# Design review: a minibinder for lumazine synthase

The starting design is a 78-residue minibinder that lays its first and third helices against 6,7-dimethyl-8-ribityllumazine synthase from Candidatus Falkowbacteria.

Target sequence: MKSNKKIKIAIVAANFYPGITGRLISGARTVLRTAGVLEKNITVQLVPGCFELPLACQKMAQRKTCDALIALGCAIRGETDHYTYIAQGMTHGIMDVMLKYDKPIGFGVILVDSRKLALARSGAKINYGAGAAQAALAILHNKE

Starting binder: MTLEEKLKEASSLLKQLAKEFEQSFKGFIKELAAEKGLDPNDPEAIKKNLTPEDLANIADNFINFGIEVIAIIIQVFQ

Structure prediction before any mutation:
């Protein structure tokens, strides 16, 4: 197994729902630590909402001290103004950053119709933050 | 690293984790109170209105915290 001790990961998390976002960050960190990524090499950057994720990801992705990113957040239809436009714009913008900088961005943004569904996707068994961290490491491990 | 250095590193990381958990859990309780139309600064009202599902979601927060604690200990002492 390759050592992950030198891998530097930026977690960029939209904190509109601090309780849900905290659960996502916890899931992502657990995966990273278990995989051997050192805590000193994990950066957590908070932004107010999902609309701010693409720019924050870009700022982290352009740094030489960032090998991969994990984008986290939550938007709930009916509680987030202009839900569809924010979700589409955010997802497109994050994709653009990943391809422009050729760096993995694990996508762990919960986009759901209810708080119950958001809690189910940020729990102890199913956690979109954990899945995003797994995806980022998998893609990073496959790079030449 | 010496044992003393490992103990200090683990203590520092656990203190930071506990601080982050406190902030996250406060946010979770505020979100829960808001969903129920309750004052987040009234713990008795919140306690009175917790459902079994609410308790399960609260428990998930503490399970995640515990798993993070274990992961830090394993990483530092390996």
């Amino acid at each position: 197994m390759k050592s992950n001790k030198k891998i530097k990961i930026a977690i960029v998390a939209a904190n509109f729902y601090p309780g849900i976002t905290g659960r996502l960050i916890s899931g992502a960190r657990t995966v990273l630590r278990t995989a051997g990524v050192l805590e000193k090499n994990i950066t957590v950057q908070l932004v107010p909402g999902c609309f701010e994720l693409p720019l924050a990801c870009q700022k982290m992705a352009q740094r030489k001290t960032c090998d991969a990113l994990i984008a986290l957040g939550c938007a709930i239809r009916g509680e987030t103004d202009h839900y569809t436009y924010i979700a589409q714009g955010m997802t497109h913008g994050i994709m653009d950053v990943m391809l422009k900088y050729d760096k993995p961005i694990g996508f762990g943004v919960i986009l759901v119709d209810s708080r119950k569904l958001a809690l189910a996707r940020s729990g102890a068994k199913i956690n979109y933050g954990a899945g995003a961290a797994q995806a980022a490491l998998a893609i990073l491990h496959n790079k030449e | 690293m010496t044992l003393e250095e490992k103990l200090k590193e683990a203590s520092s990381l656990l203190k930071q984790l506990a601080k982050e958990f406190e902030q996250s859990f406060k946010g979770f309780i505020k979100e829960l109170a808001a969903e129920k139309g309750l004052d987040p600064n009234d713990p008795e009202a919140i306690k009175k209105n917790l459902t079994p599902e609410d308790l399960a979601n609260i428990a998930d927060n503490f399970i995640n915290f515990g798993i993070e604690v274990i992961a830090i200990i394993i990483q530092v002492f390996q």

Helix 1 runs past target Y17 to I20 and forms salt bridges with target R29 and R115. Helix 3 follows the target helix carrying R23, S26, T30 and R33, and touches the loop at target G123 and A124. All structures and outcomes here are computed, and none has been tested by experiment.

Each step alters the template, meaning the best design so far. Residues belong to the binder unless marked as the target's.

## 1. N57Q and Q75N

N57 touches target L119 and hydrogen-bonds through its backbone to target R23, while Q75 bonds to the backbone of target V37 and E39. Predicted affinity decreases sharply, and the template stays. The variant has no reliable placement, so neither substitution can be singled out.

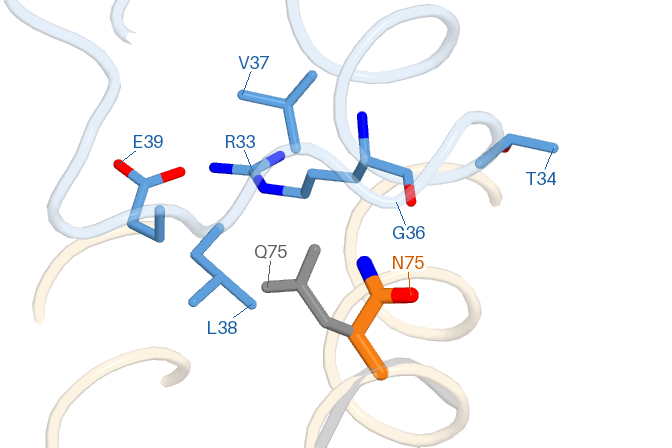
Q75N overlaid on the template's pose near target R33, V37 and E39, with the old side chain gray, the new one orange and target residues blue. Throughout, dashed lines are the polar contacts of just the one model drawn; a bond that most other predictions lack is treated as absent in the text.

## 2. L13F and D60I

L13 rests against target E39, and D60 forms a salt bridge with target R23. The pair is expected to hurt badly and is dropped. No dependable complex emerges. Isoleucine cannot pair with arginine's charge, though the bulkier phenylalanine may also contribute.

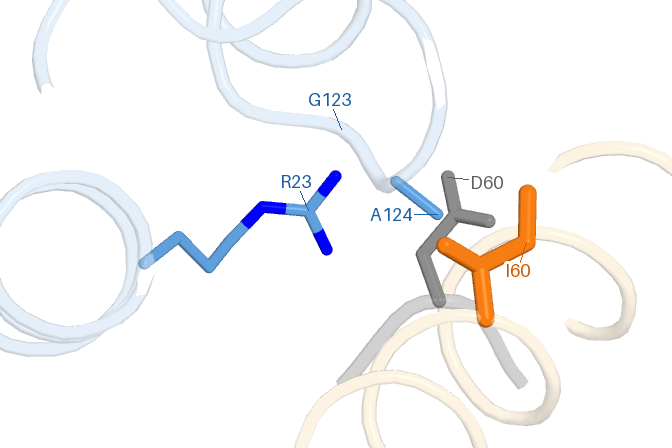
D60I overlaid on the template's pose beside target R23, G123 and A124.

## 3. E68I

E68 hydrogen-bonds to target S26 and pairs with target R33. Isoleucine here is predicted to diminish binding greatly, so glutamate stays. The binding mode becomes uncertain, probably because a branched hydrocarbon can satisfy neither the hydroxyl nor the positive charge.

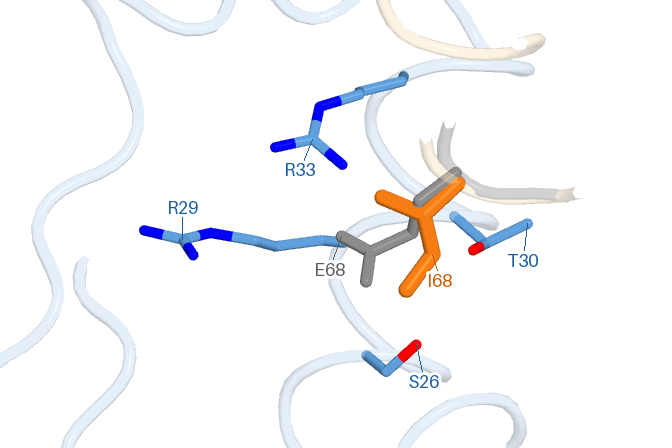
E68I overlaid on the template's pose among target S26, R29, T30 and R33.

## 4. S24T and N64Q

S24 only grazes target G19 and G22, and N64 makes faint contact around target S122 to A124. Predicted affinity increases greatly, and this variant becomes the template.

T24 settles against both target glycines, whose lack of side chains leaves room for its extra methyl. Q64 lies on target G123 and A124 and hydrogen-bonds to target N127 and the S122 backbone. Some contacts with target R23 are lost elsewhere. Both larger side chains seem to fill gaps, but their shares cannot be separated.

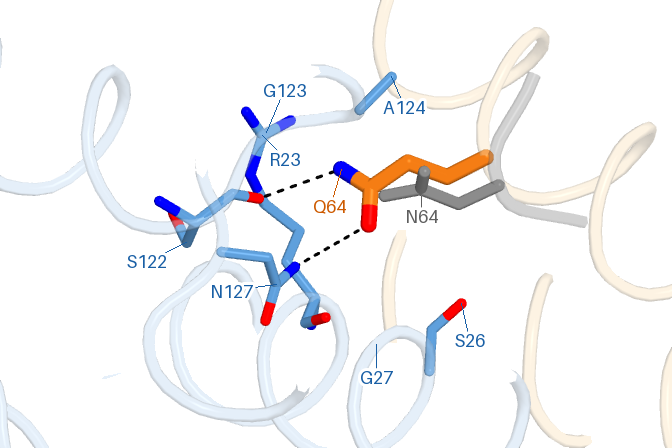
N64Q near target R23, S122, G123, A124 and N127.

## 5. E35R and E53L

In the template, E35 forms a salt bridge with target R115, and E53 with target K116. A steep decrease in predicted affinity follows, and both glutamates stay. The variant cannot be placed with confidence. Removing both acids and adding a positive charge plausibly suits this basic patch poorly.

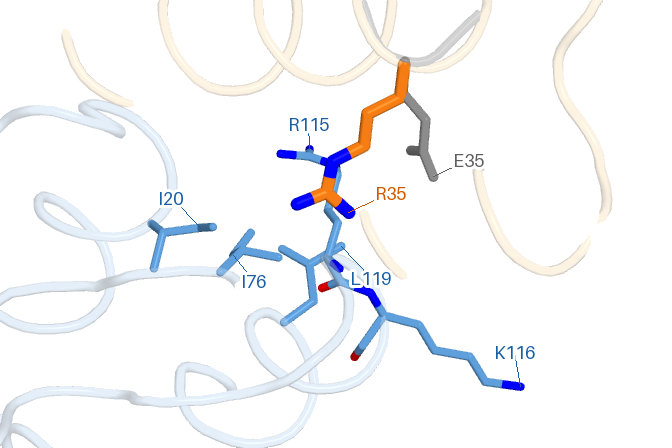
E35R overlaid on the template's pose near target R115, K116 and L119.

## 6. Q75N

Q75 now lies against target R33 and hydrogen-bonds to the backbone of target R33 and V37. The shorter amide is predicted to boost binding and is carried forward.

N75 keeps those interactions, while A71 gains contact with target T30 and Q16 loses a hydrogen bond to target E39. Asparagine may hold the same bonds with less flexibility to give up. This casts suspicion on N57Q in step 1, although the template there was different.

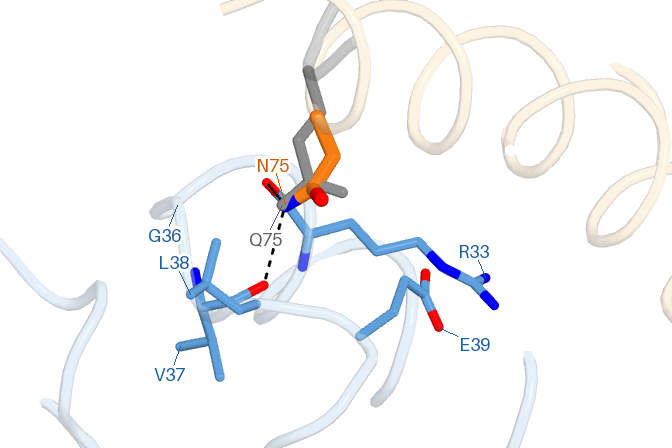
Q75N beside target R33 and the loop from G36 to E39.

## 7. F28K and I67K

F28 leans on target L119, and I67 just brushes target T30 and A124. Together the lysines are expected to hurt severely, leaving the template unchanged. No trustworthy pose results. Either could be responsible, since each trades a hydrophobic side chain for positive charge near an arginine-rich surface.

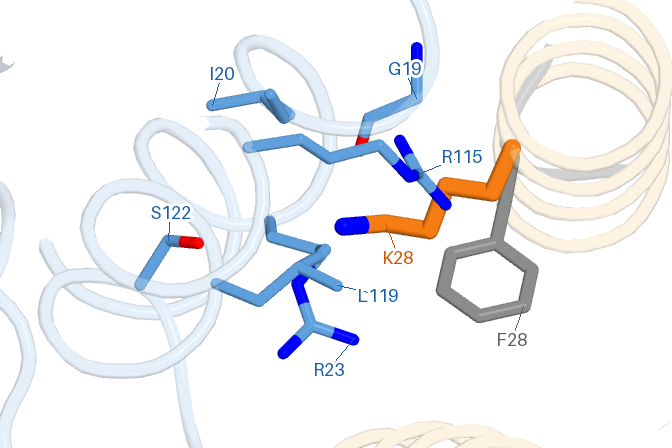
F28K overlaid on the template's pose near target I20, R23, R115 and L119.

## 8. N61M

N61 hydrogen-bonds to target R23. With methionine, predicted affinity decreases drastically, so asparagine remains. The complex is no longer well defined, likely because methionine is bulkier and offers the arginine no good hydrogen-bond acceptor.

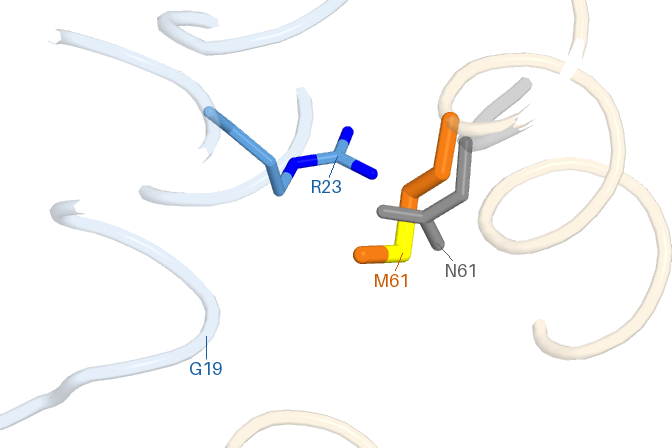
N61M overlaid on the template's pose beside target G19 and R23.

## 9. D60Q and E68N

D60 pairs with target R23 and bonds to the target A124 backbone, while E68 engages target S26 and R33. The two amides are predicted to diminish binding heavily and are not kept. The model finds no convincing arrangement, suggesting that polarity cannot replace charge at one or both sites.

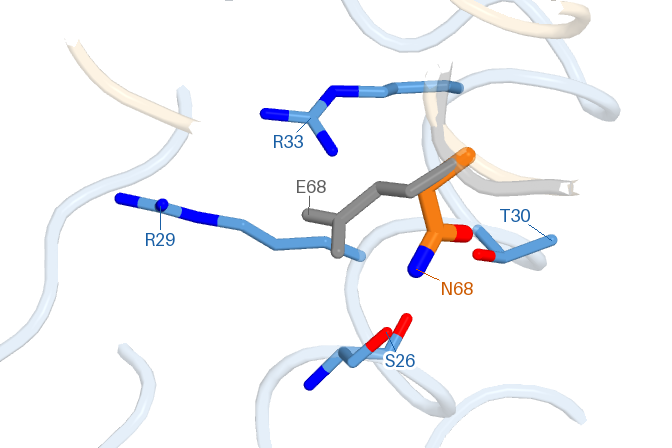
E68N overlaid on the template's pose among target S26, R29, T30 and R33.

## 10. L13H and D60N

L13 touches target E39, and D60 holds its salt bridge to target R23. Predicted affinity decreases by a wide margin, and the template stands. The binder's position is unresolved. Asparagine keeps aspartate's shape without its charge, which may explain the loss, but histidine's effect is not isolated.

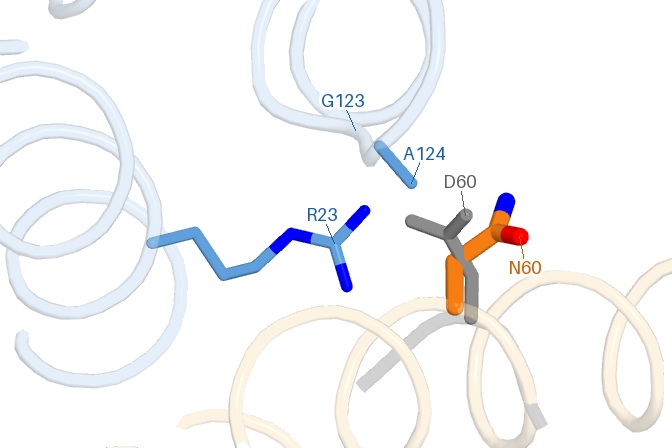
D60N overlaid on the template's pose beside target R23, G123 and A124.

## 11. L13H and N61E

These substitutions replace the leucine against target E39 and the asparagine bonded to target R23. They are expected to hurt greatly and are set aside. No reliable interface is modelled. Glutamate could pair with arginine but may crowd neighboring D60 with like charge; alternatively, L13H may underlie both this result and the previous one.

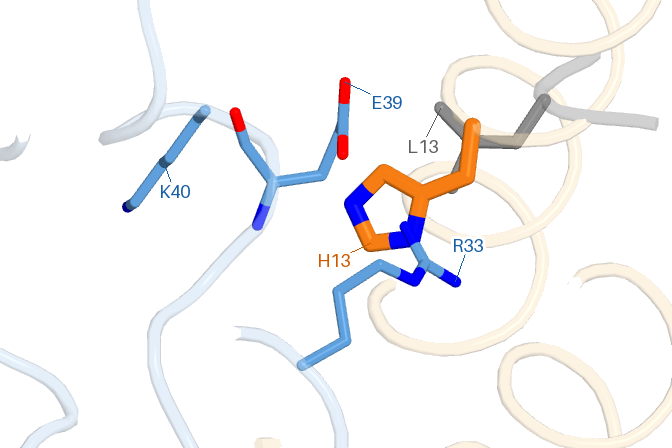
L13H near target R33, E39 and K40.

## 12. D60E and E68D

D60 and E68 form salt bridges with target R23 and R33, respectively. Exchanging the acids is predicted to diminish binding substantially, so both originals stay.

E60 retains the bond to the target A124 backbone, and D68 bonds to target S26 and T30, but both salt bridges vanish. N61 also loses its bond to target R23. Side-chain length evidently matters as well as charge, at one site or both.

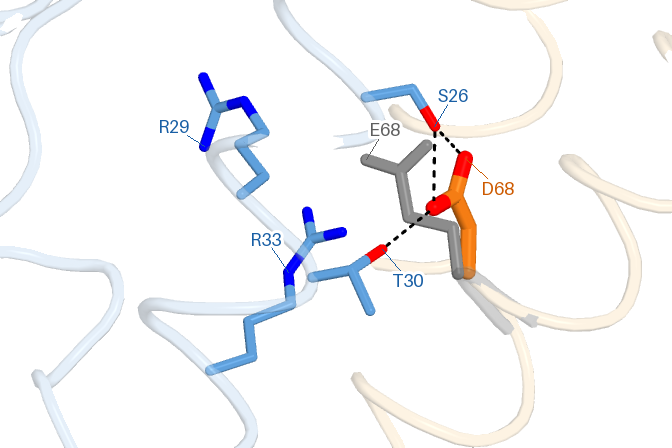
E68D among target S26, R29, T30 and R33.

## 13. E20F and Q64M

E20 pairs with target R29, while Q64 lies on target G123 and A124 and bonds to the target S122 backbone. Predicted affinity increases, and both substitutions enter the template.

F20 spreads over target G22, I25 and R29, and M64 fits against target R23, G123 and A124. F28 and N57 regain contacts with target R23. Burying nonpolar surface, including the arginines' hydrocarbon stems, probably outweighs the lost polar bonds, though neither substitution is tested alone.

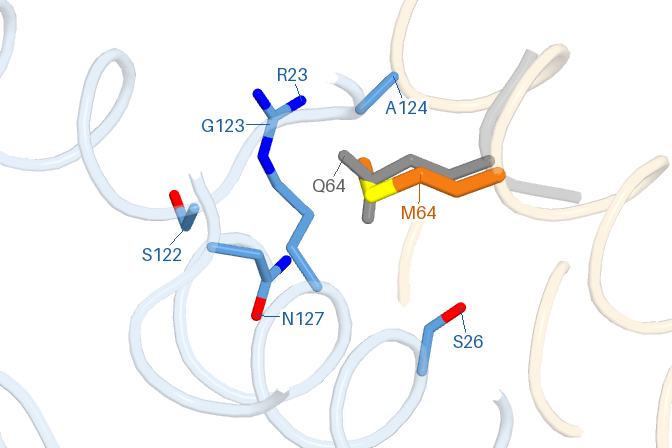
Q64M near target R23, S122, G123 and A124.

## 14. E35D

E35 touches target R115 and forms a salt bridge with it. Predicted affinity is essentially unchanged with aspartate, and the template keeps glutamate. D35 preserves the contact without the bridge. That bridge therefore seems to add little, and its loss alone is unlikely to explain step 5.

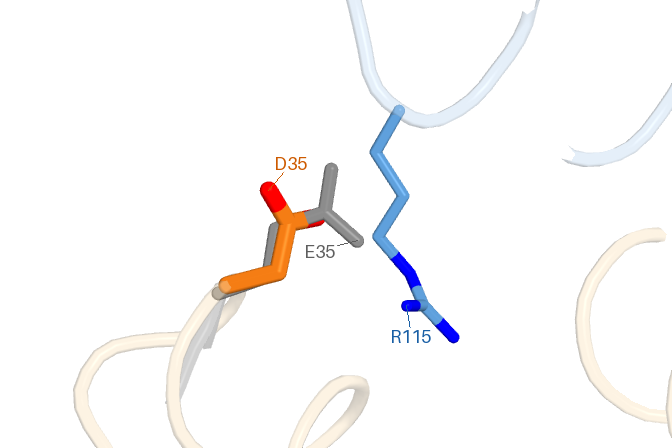
E35D beside target R115.

## 15. E31L and I72M

E31 touches target Y17 and hydrogen-bonds to the backbone of target G19 and I20, while I72 lies against target R33. This pair is expected to hurt markedly and is discarded. The docking is too uncertain to interpret. Leucine cannot accept the backbone bonds, but methionine may share the blame.

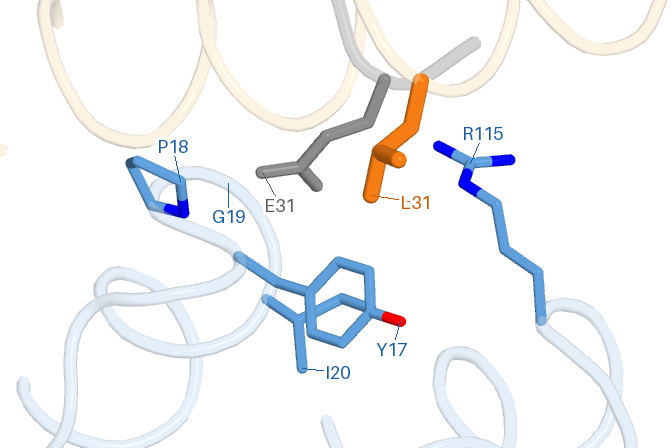
E31L overlaid on the template's pose near target Y17, G19 and I20.

## 16. E31W and E35Q

E31 bonds to the target backbone at G19 and I20, and E35 pairs with target R115. The result is a large decrease in predicted affinity, so the template holds.

W31 touches target Y17, I20, I76, R115 and L119 but loses the bonds to G19 and I20. Q35 keeps contact without a salt bridge. Since step 14 tolerates losing that bridge, E31W is the likelier cause: broad contact apparently cannot replace a carboxylate capping the start of a target helix.

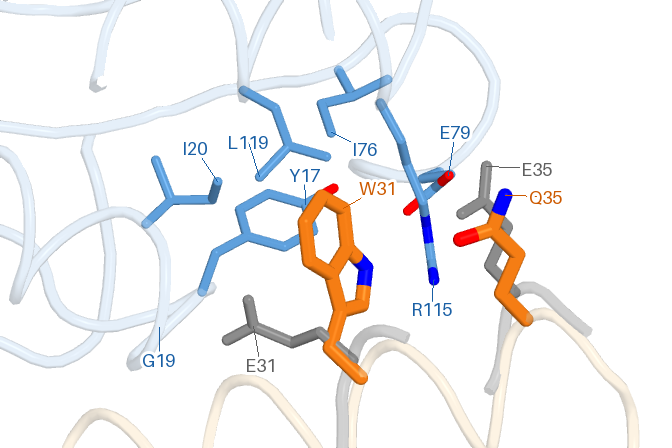
E31W and E35Q near target Y17, G19, I20, R115 and L119.

## 17. F20E and N61S

F20 covers target G22, I25 and R29, and N61 bonds to target R23. The combination is predicted to diminish binding and is not adopted. E20 restores the salt bridge to target R29, and S61 still bonds to target R23. Losing the aromatic contact is a plausible cause, consistent with step 13, although serine may contribute.

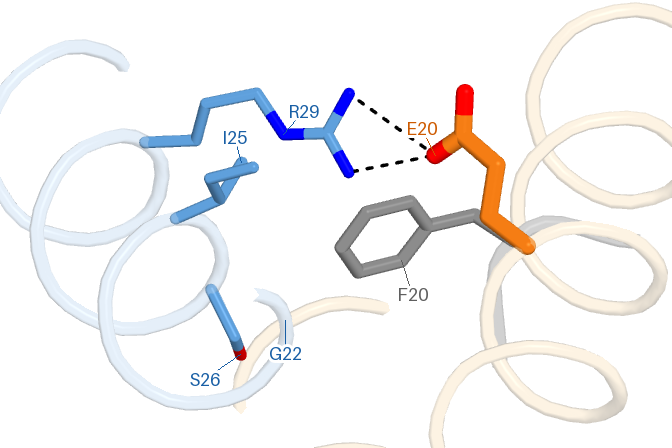
F20E near target G22, I25, S26 and R29.

## 18. I72Q

I72 rests against target R33. Predicted affinity decreases strongly with glutamine, so isoleucine stays. The variant lacks a credible pose. Isoleucine may support the arginine's hydrocarbon stem, or the binder's own fold, in a way a flexible amide cannot.

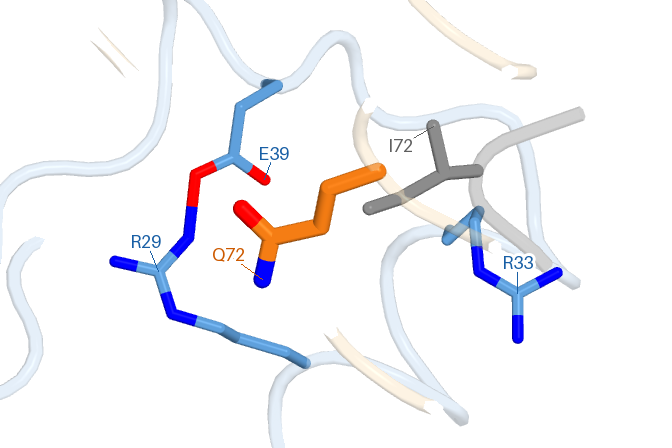
I72Q near target R29, R33 and E39.

## What this target wants

The best design comes from step 13 and differs from the start by E20F, S24T, N64M and Q75N. Its modelled interface is confident, and its predicted affinity is far higher.

Final binder: MTLEEKLKEASSLLKQLAKFFEQTFKGFIKELAAEKGLDPNDPEAIKKNLTPEDLANIADNFIMFGIEVIAIIINVFQ

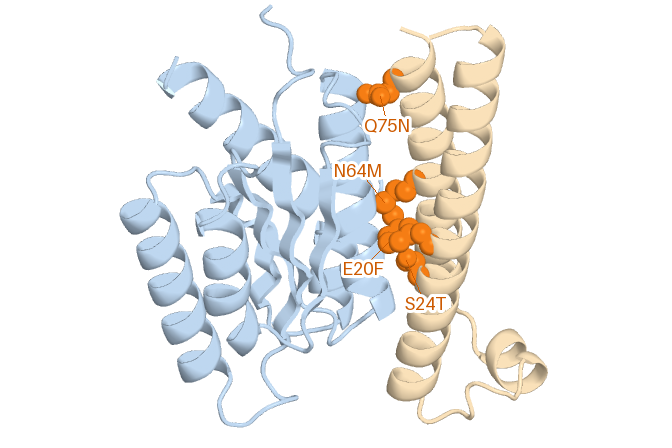
The final complex, with the target pale blue, the binder pale orange and side chains that differ from the start as orange spheres.

The predictions favor precisely placed polar anchors. E68 serves target S26, R29 and R33, D60 and N61 hold target R23, and E31 caps the target backbone at G19 and I20. The short amide of N75 suits the target backbone at R33 and V37. Support for E68, N61 and N75 includes single substitutions, whereas support for D60 and E31 rests on pairs.

Around these anchors, the predictions favor close nonpolar contact: an aromatic ring at 20 over target I25, threonine at 24 against target G19 and G22, methionine at 64 by target G123 and A124, and isoleucine at 72 against target R33. Position 35 accepts either acid.

They disfavor neutralizing or resizing the anchoring acids, putting methionine at 61 or glutamine at 72, and adding positive charge to this basic surface. L13, F28, E53, N57 and I67 change only in pairs expected to hurt, so keeping them is prudent, though their individual roles remain unsettled.